# Fitting a minibinder to a basic protein surface

A surface rich in lysine and arginine poses a mixed chemical problem. These side chains end in positive charges that prefer water or a polar partner, yet their long carbon stems can pack against nonpolar groups. The site here mixes them with aromatic rings and exposed loop backbone. It belongs to a methylated-DNA-[protein]-cysteine S-methyltransferase DNA binding domain-containing protein from Eurotiales.

The target sequence, possibly a single domain: MPRTDEAEHWFNAVYEAIQEVPLGSVTTYGHIAALLGYPKRARQVGVCLKHLPSNRTNAADQDDEHDERGEIYHHFHDDNVPWQRVVNSKGTISHRGPGSAQRQADALRHEGVEVSQDAMGDYYIDMHRYGWFPRRLPSEEGETDSEGEGEGEDGELFV

The starting 65-residue minibinder: PPPPTKYDLEFFLPAMFADWFAEHGPPGVLDEDPQYDYEFEAALKNPEFRREFAEQFEVYLERRR

Predicted starting complex, target first:
């Protein structure tokens, strides 16, 4: 399914934001969307993660021949985007396909995140302990003066 | 715990509703669909959503940076 330029920008923005989630922490789909300035787009964050390519671990067969259809070189993939750190707002793990919730739980446990499981097979994470909820992305923390300088309170110019 | 500001509410409420909507809302409805805003207004009156919001807002206030 072809992506529009806006969709491609969205996919890249989502993956970059998720790359900022610290090791051993988790956040929610809605919080990622809010950090990007589009708080209504939690489902669209989920779509990005659903379509995250797996790493073609065989980069060793790479040569000049990586021009094959482009599928060999995904800039964002499941080894460099910490997809496991995005959970539902109650700290539950979404079921996105066969075995997906277990794989996410195992990935988080590998990071030292405690993941409980109830009798129904649903996985839970204590958001009081592991939740990551900054109001701005860490990469943006040092940019407020530059990015908003001309627009600060004077940017409205009617005061 | 520090008291919430109106900025905390204005930031967190839409994010939390988006999470709630992803789990409880009609499939295939996205942010550009007017149905999204309708469901948001309905959730503000829904006792289950209000209880979940209160619980999760407390977590947010503890963990925000």
């Amino acid at each position: 399914m072809p992506r529009t330029d806006e969709a491609e920008h969205w996919f890249n923005a989502v993956y970059e934001a998720i790359q900022e989630v610290p090791l051993g922490s988790v956040t929610t789909y809605g919080h990622i969307a809010a950090l990007l300035g589009y708080p209504k787009r939690a489902r669209q964050v989920g779509v990005c993660l659903k379509h995250l390519p797996s790493n073609r671990t065989n980069a060793a067969d790479q040569d000049d021949e990586h021009d094959e259809r482009g599928e060999i070189y995904h800039h964002f993939h499941d080894d460099n985007v910490p997809w496991q750190r995005v959970v539902n707002s109650k700290g539950t793990i979404s079921h996105r396909g066969p075995g997906s919730a277990q794989r996410q739980a195992d990935a988080l446990r590998h990071e030292g995140v405690e993941v409980s499981q109830d009798a129904m097979g649903d996985y839970y994470i204590d958001m009081h302990r592991y939740g990551w909820f900054p109001r701005r992305l860490p990469s943006e923390e040092g940019e407020t003066d530059s990015e908003g300088e001309g627009e600060g309170e004077d940017g409205e110019l009617f005061v | 715990p520090p008291p919430p500001t109106k900025y905390d509410l204005e930031f967190f409420l839409p994010a939390m509703f988006a999470d709630w909507f992803a789990e409880h809302g009609p499939p295939g409805v996205l942010d550009e669909d007017p149905q999204y805003d309708y469901e948001f207004e309905a959730a503000l009156k829904n006792p289950e959503f209000r209880r979940e919001f209160a619980e999760q807002f407390e977590v947010y206030l503890e963990r925000r940076r």

All structures and changes in binding come from computation, with nothing measured at the bench. Each round applies mutations chosen by a script to the parent, the best design so far.

## The Arg43 region and the site's edges

Round 1 makes V29Q in a binder loop, and predicted binding is essentially unchanged. Val29 hydrogen-bonds through its backbone to target Arg43, which Gln29 only grazes. New hydrogen bonds from binder Ala22 and Glu23 may compensate. The parent stays.

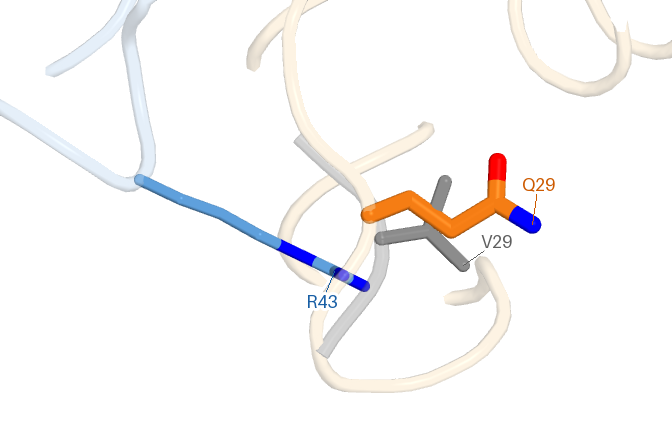
V29Q beside target Arg43, with the old side chain gray, the new one orange and the target residue blue. Each close-up shows one of several predicted models, with close polar atoms joined by dashes; only those that persist from model to model count as bonds in the text.

Round 2, A22V in helix 1, improves predicted binding. Alanine scarcely reaches target Arg43, whereas valine rests against both it and Ala42. The added methyl groups probably fill a small gap beside the arginine's stem. A22V is carried forward.

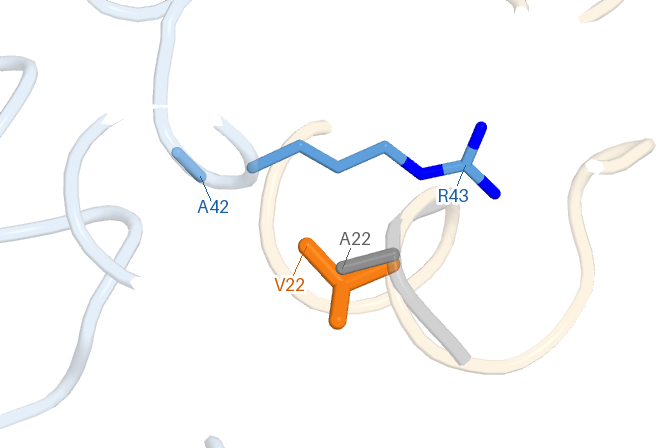
A22V with target Ala42 and Arg43.

Round 3 brings T5W + R63H and ranks lower. In helix 3, His63 keeps arginine's packing against target Gly131 and Phe133, but trades a hydrogen bond to the Arg129 backbone for bonds to the Met127 and His128 backbone. Near the binder's N terminus, Trp5 finds no stable partner and Tyr7 stops packing against target Arg135. Either mutation could be responsible.

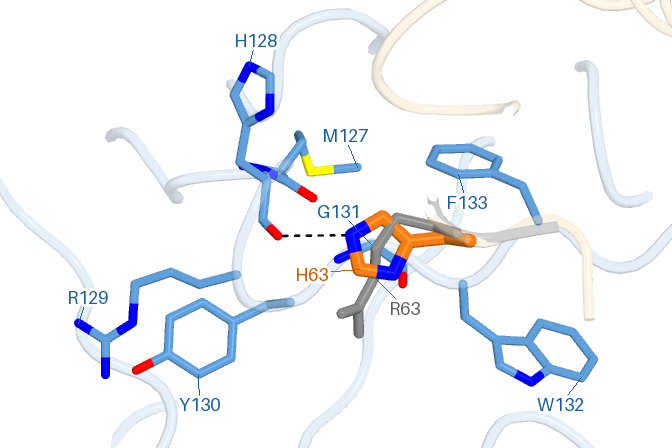
R63H with the target stretch from Met127 to Phe133.

With Y36E + R63W in round 4, predicted affinity is far lower. The parent lays Tyr36, in helix 2, against target Lys40, while its Arg63 hydrogen-bonds to the backbone of target Arg129 and Gly131. Losing either arrangement could be costly, but the variant cannot be placed reliably, so its contacts are unknown.

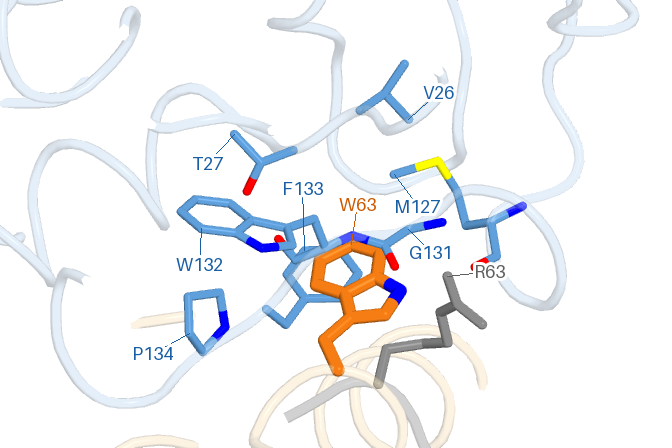
R63W laid onto the parent's pose, near target Met127, Gly131, Trp132 and Phe133.

T5M + E23L, in round 5, ranks far lower. Binder Thr5 only brushes target Arg135, but Glu23 in helix 1 lies against target Asn88 and forms a salt bridge with Lys90. Leucine cannot supply that charge, a tentative explanation given the paired mutation and the lack of a dependable pose.

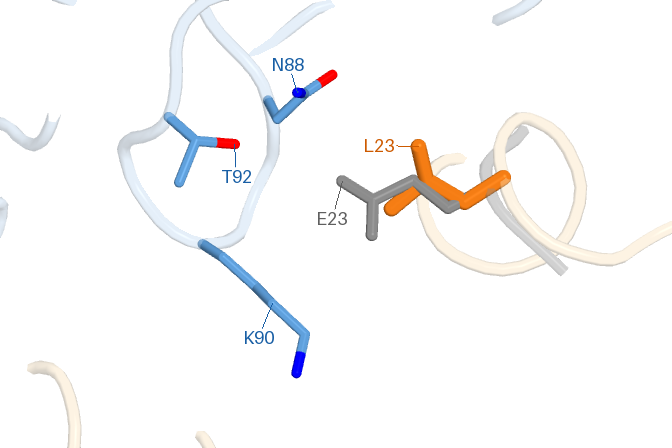
E23L with target Asn88, Lys90 and Thr92.

## Around target Lys40, Gly30 and Arg135

In round 6, D31P + R65Q improves predicted binding. Asp31, in a binder loop, forms a salt bridge with target Arg41. Pro31 gives this up but still packs against target Lys40 and Arg41, and now Gln44. At the binder's tail, Gln65 just reaches target Trp132, where Arg65 has no lasting contact. Proline may stiffen the loop, or shedding a positive charge may suit this basic site. Both mutations join the parent.

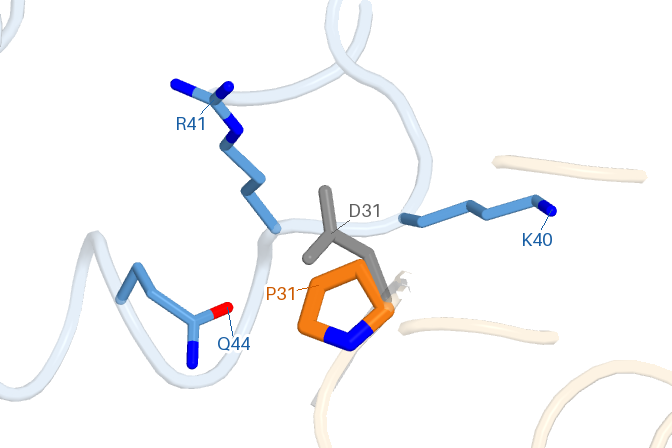
D31P with target Lys40, Arg41 and Gln44.

Round 7 makes D19E + Q56F, and predicted binding is sharply reduced. Like Asp19 in helix 1, Glu19 hydrogen-bonds to target Thr28 and the Gly30 backbone, and it adds bonds to Ser89. In helix 3, Gln56 skims target Ser89 and Lys90, whereas Phe56 meets Phe133. The binder shifts, its Phe21 leaving target Arg43 and its Val22 leaving Ala42. The larger side chains may gain their contacts at the expense of the overall fit.

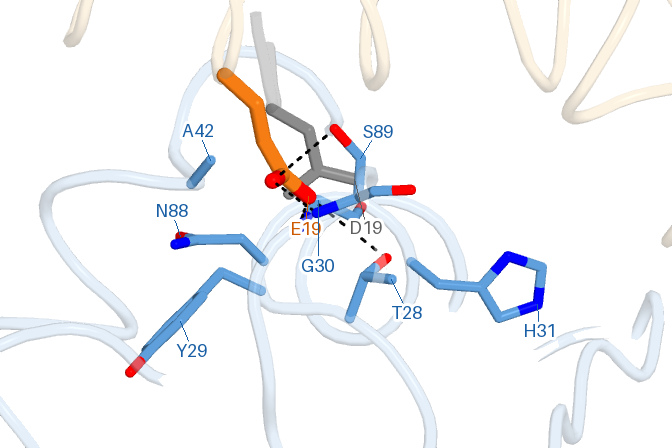
D19E with target Thr28, Gly30 and Ser89 and their neighbours.

Round 8, A15L + R63V, gives far lower predicted affinity. Ala15 in helix 1 lightly touches target Gly30, His31, Ala34 and Pro39, so leucine may crowd that spot. Valine's side chain also cannot donate the hydrogen bonds of binder Arg63. No trustworthy pose emerges to test either idea.

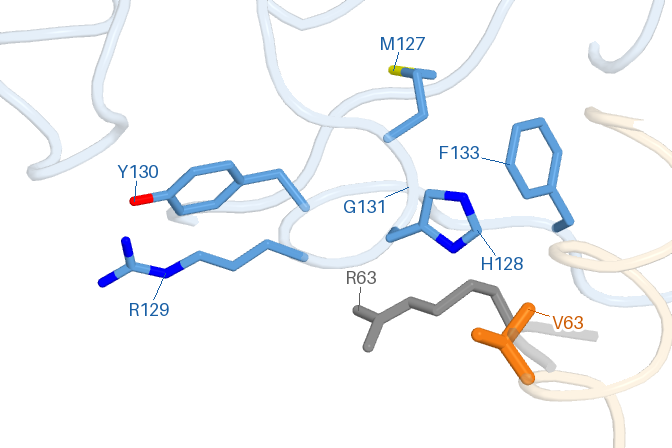
R63V laid onto the parent's pose, with target Arg129, Gly131 and Phe133.

Y7E + M16H, both in helix 1, ranks higher in round 9. Tyr7 leans on target Arg135, which Glu7 only grazes, while His16 makes a faint contact with target Ser89 that Met16 lacks. Binder Arg64 also no longer sits close to target Arg135. Better charge matching is plausible, though the direct contacts explain little. This variant becomes the parent.

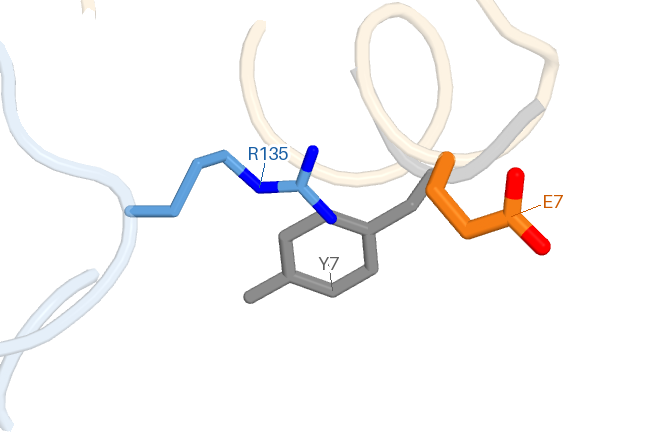
Y7E beside target Arg135.

## Target Lys90 and the flanking patches

Round 10 pairs V22L + Q56W, and predicted binding is greatly reduced. Leu22 keeps valine's contact with target Arg43 but exchanges Ala42 for Tyr29. Gln56 lies against target Lys90, whereas Trp56 turns to Phe133. Binder Val59 and Tyr60 lose target Met127 and His31 respectively, suggesting that the added bulk disturbs nearby packing.

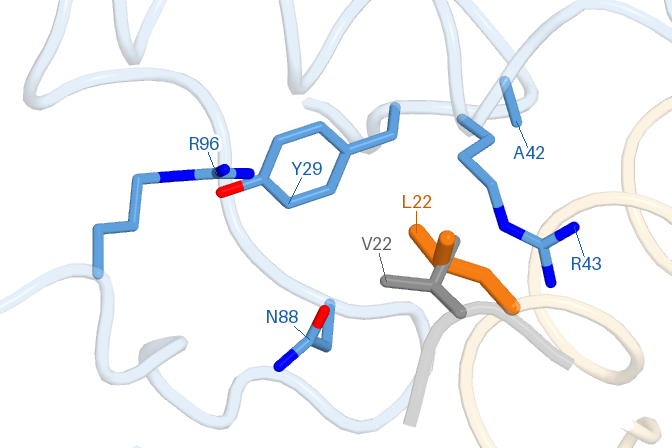
V22L with target Tyr29, Ala42 and Arg43.

In round 11, Y36D + Q56L ranks far lower. The replaced residues rest against target Lys40 and Lys90 respectively, and the variant's placement is too uncertain to read. As in round 4, an acid may be a poor substitute for a ring lying along lysine, although neither round isolates binder position 36.

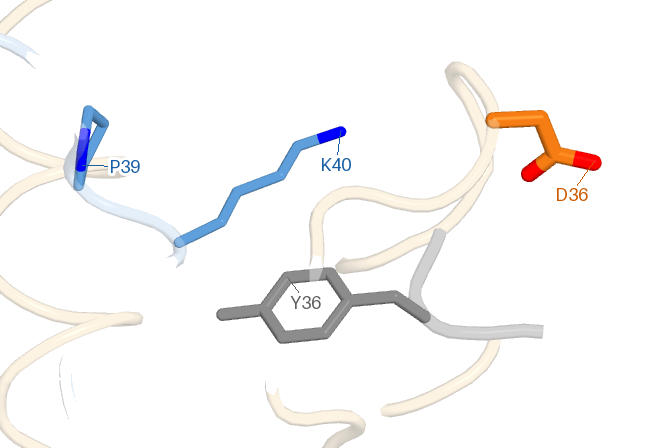
Y36D laid onto the parent's pose, with target Pro39 and Lys40.

D19N + E52Y makes predicted affinity much lower in round 12. Asn19 preserves aspartate's hydrogen bonds to target Thr28 and Gly30. In helix 3, Tyr52 packs against target Ser89 and Lys90 but loses glutamate's hydrogen bond and salt bridge to them. Each mutation removes a negative charge, which may matter even where contacts survive.

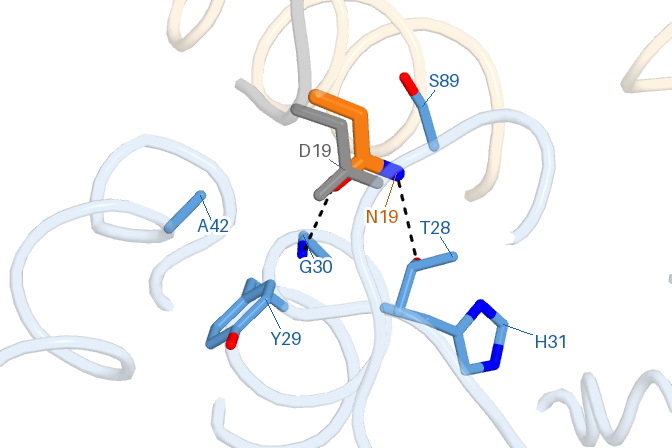
D19N with target Thr28, Gly30 and Ser89.

Round 13 tests Q56M alone, with no clear change in predicted binding. Methionine retains glutamine's contact with target Lys90 and also reaches Met127. Binder Phe12 takes over target His31 and Arg135 from binder Tyr60, so gains and losses may cancel. The parent keeps Gln56.

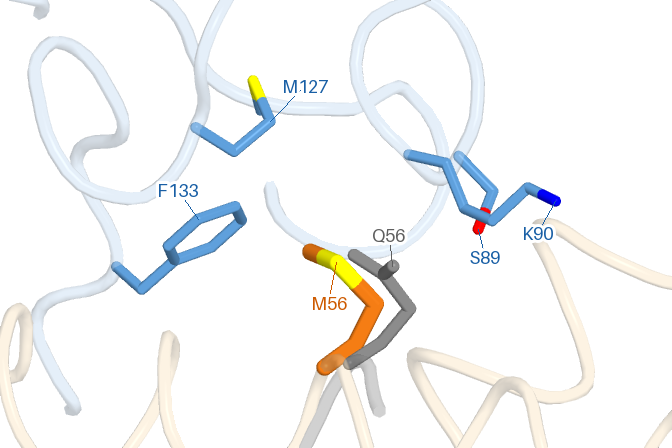
Q56M with target Ser89, Lys90, Met127 and Phe133.

## Across the site, from Phe133 to Arg43

With V59S + Y60E in round 14, predicted binding is strongly reduced. In helix 3, Val59 covers target Met127, His128 and Phe133, and Tyr60 covers target His31, Phe133 and Arg135. Of these, serine keeps only His128 and glutamate only Phe133, each adding a hydrogen bond to the target backbone. Those bonds apparently do not repay the lost nonpolar packing.

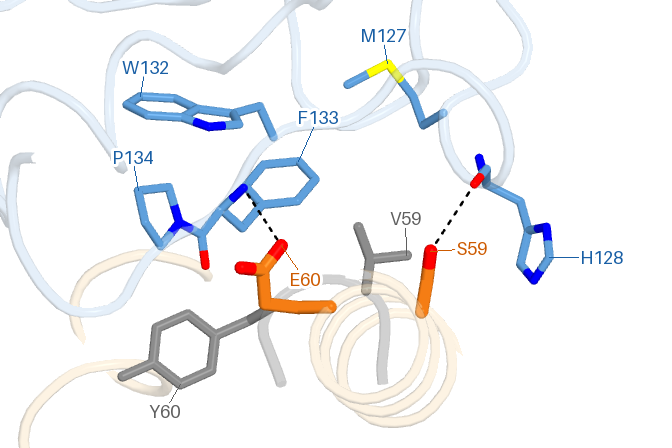
V59S + Y60E near target Met127, His128 and Phe133, with the parent laid onto the new pose.

Round 15, F21L in helix 1, ranks about level with the parent and is not kept. Phe21 packs against target Arg43 and bonds to it through the backbone, while Leu21 hardly meets it. Binder Gly25 and Pro26 lose their bonds to that arginine too, though binder Ala18 gains target Lys40. The contacts do not explain why this costs so little.

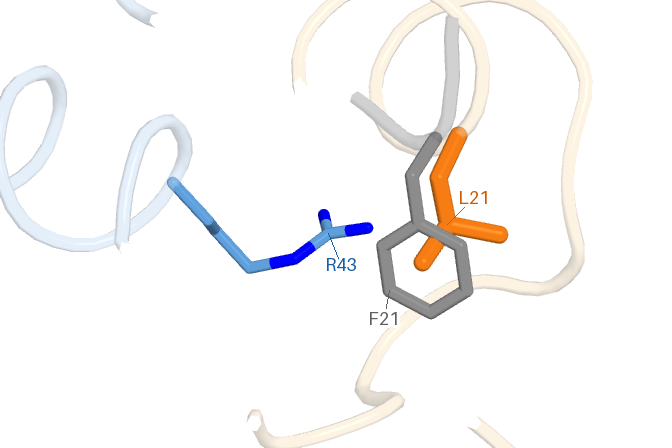
F21L beside target Arg43.

Q56E leaves predicted affinity about the same in round 16. Glutamate lies against target Lys90 just as glutamine does, without forming a salt bridge, so the nearby charge seems to add little. The parent stands.

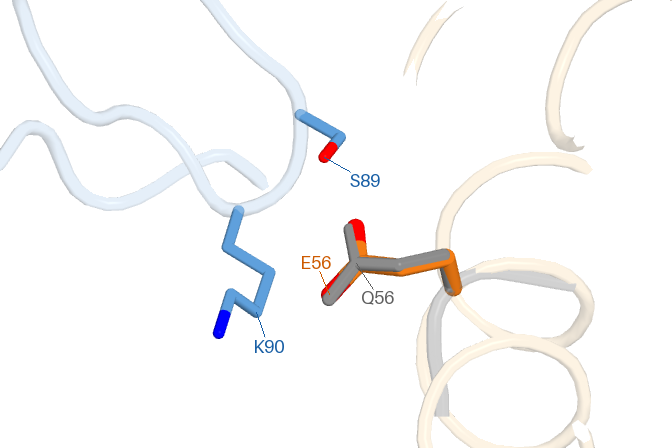
Q56E with target Ser89 and Lys90.

Round 17 combines D19S + Q65Y and ranks far lower. Ser19 holds none of aspartate's contacts with target Thr28, Gly30 and Ser89, and neither residue at binder position 65 has a stable partner. The pose moves, breaking the links from binder Glu52 to target Lys90 and binder Glu62 to target His128. Losing Asp19 is the likelier cause, though it is not tested alone.

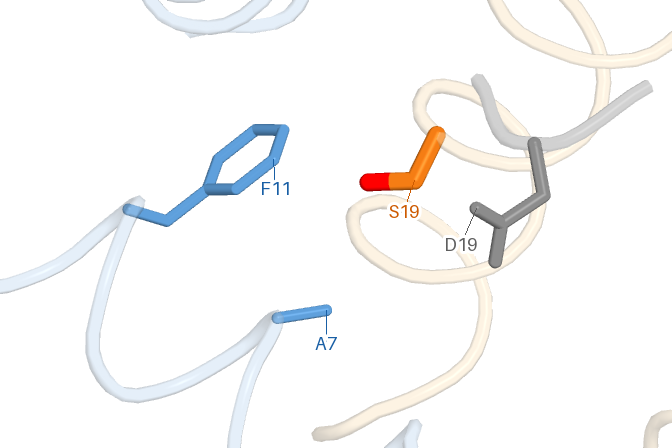
D19S with the target's Ala7 and Phe11, the parent laid onto the new pose.

In round 18, F11Y + Y60Q reduces predicted binding. In helix 1, Tyr11 gains a hydrogen bond to the target Arg135 backbone but loses phenylalanine's packing against target His31 and Leu35. Binder Gln60 keeps only target Phe133 among tyrosine's partners. Both replacements are more polar, which may fit this patch less well.

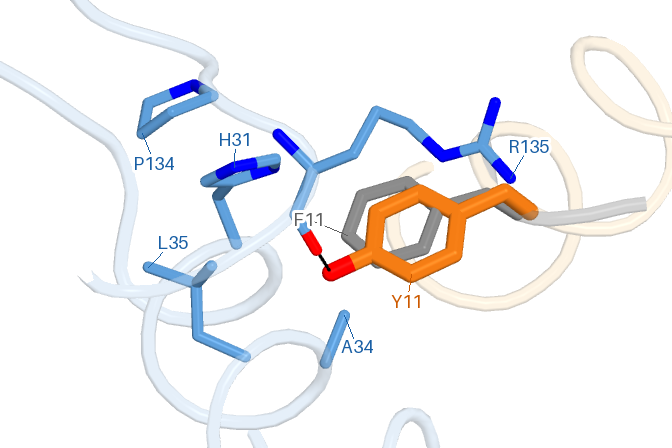
F11Y with target His31, Ala34, Leu35, Pro134 and Arg135.

Round 19 makes E52D, and predicted binding is effectively unchanged. The shorter acid loses the hydrogen bond to target Ser89 but keeps the packing and salt bridge with Lys90, suggesting that charge matters more than reach here. The parent retains Glu52.

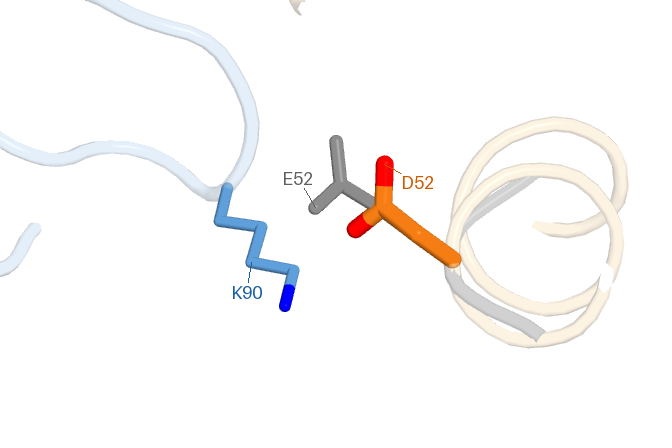
E52D beside target Lys90, with the parent laid onto the new pose.

## The whole interface

The best design in the series is the round 9 variant, carrying Y7E + M16H + A22V + D31P + R65Q. It ranks far higher than the start, and its interface is predicted with confidence.

Its sequence: PPPPTKEDLEFFLPAHFADWFVEHGPPGVLPEDPQYDYEFEAALKNPEFRREFAEQFEVYLERRQ

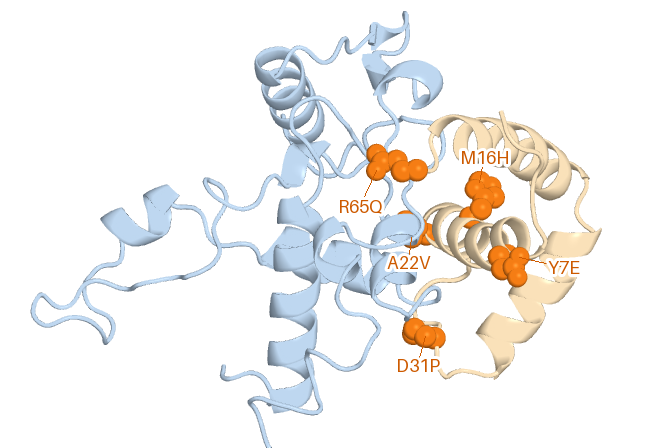
The final complex, with the target pale blue, the binder pale orange and side chains that differ from the start as orange spheres.

The predictions favor acids with well-placed partners. Binder Asp19 meets target Thr28 and the Gly30 backbone, and either Glu or Asp at binder position 52 pairs with target Lys90. Binder Asp8 and Asp37, never varied, form salt bridges with target Arg135 and Lys40.

They also favor close nonpolar packing, most clearly a compact valine at binder position 22 against target Ala42 and Arg43. Binder Pro31 and Tyr36 flank target Lys40, while binder Phe11, Val59 and Tyr60 cover the patch around target His31, Met127 and Phe133. Beside them, binder Arg63 donates hydrogen bonds to the target backbone. There is some freedom at binder position 21, which tolerates leucine, and at 56, which accepts methionine or glutamate.

The cautions are less certain, because each comes from paired mutations. In the binder, the predictions disfavor lengthening or neutralizing Asp19, removing the acid at 23 or 52, replacing Arg63, and putting an acid in place of Tyr36. They also count against leucine at 15 or 22, large rings at 56, and more polar side chains at 11, 59 and 60.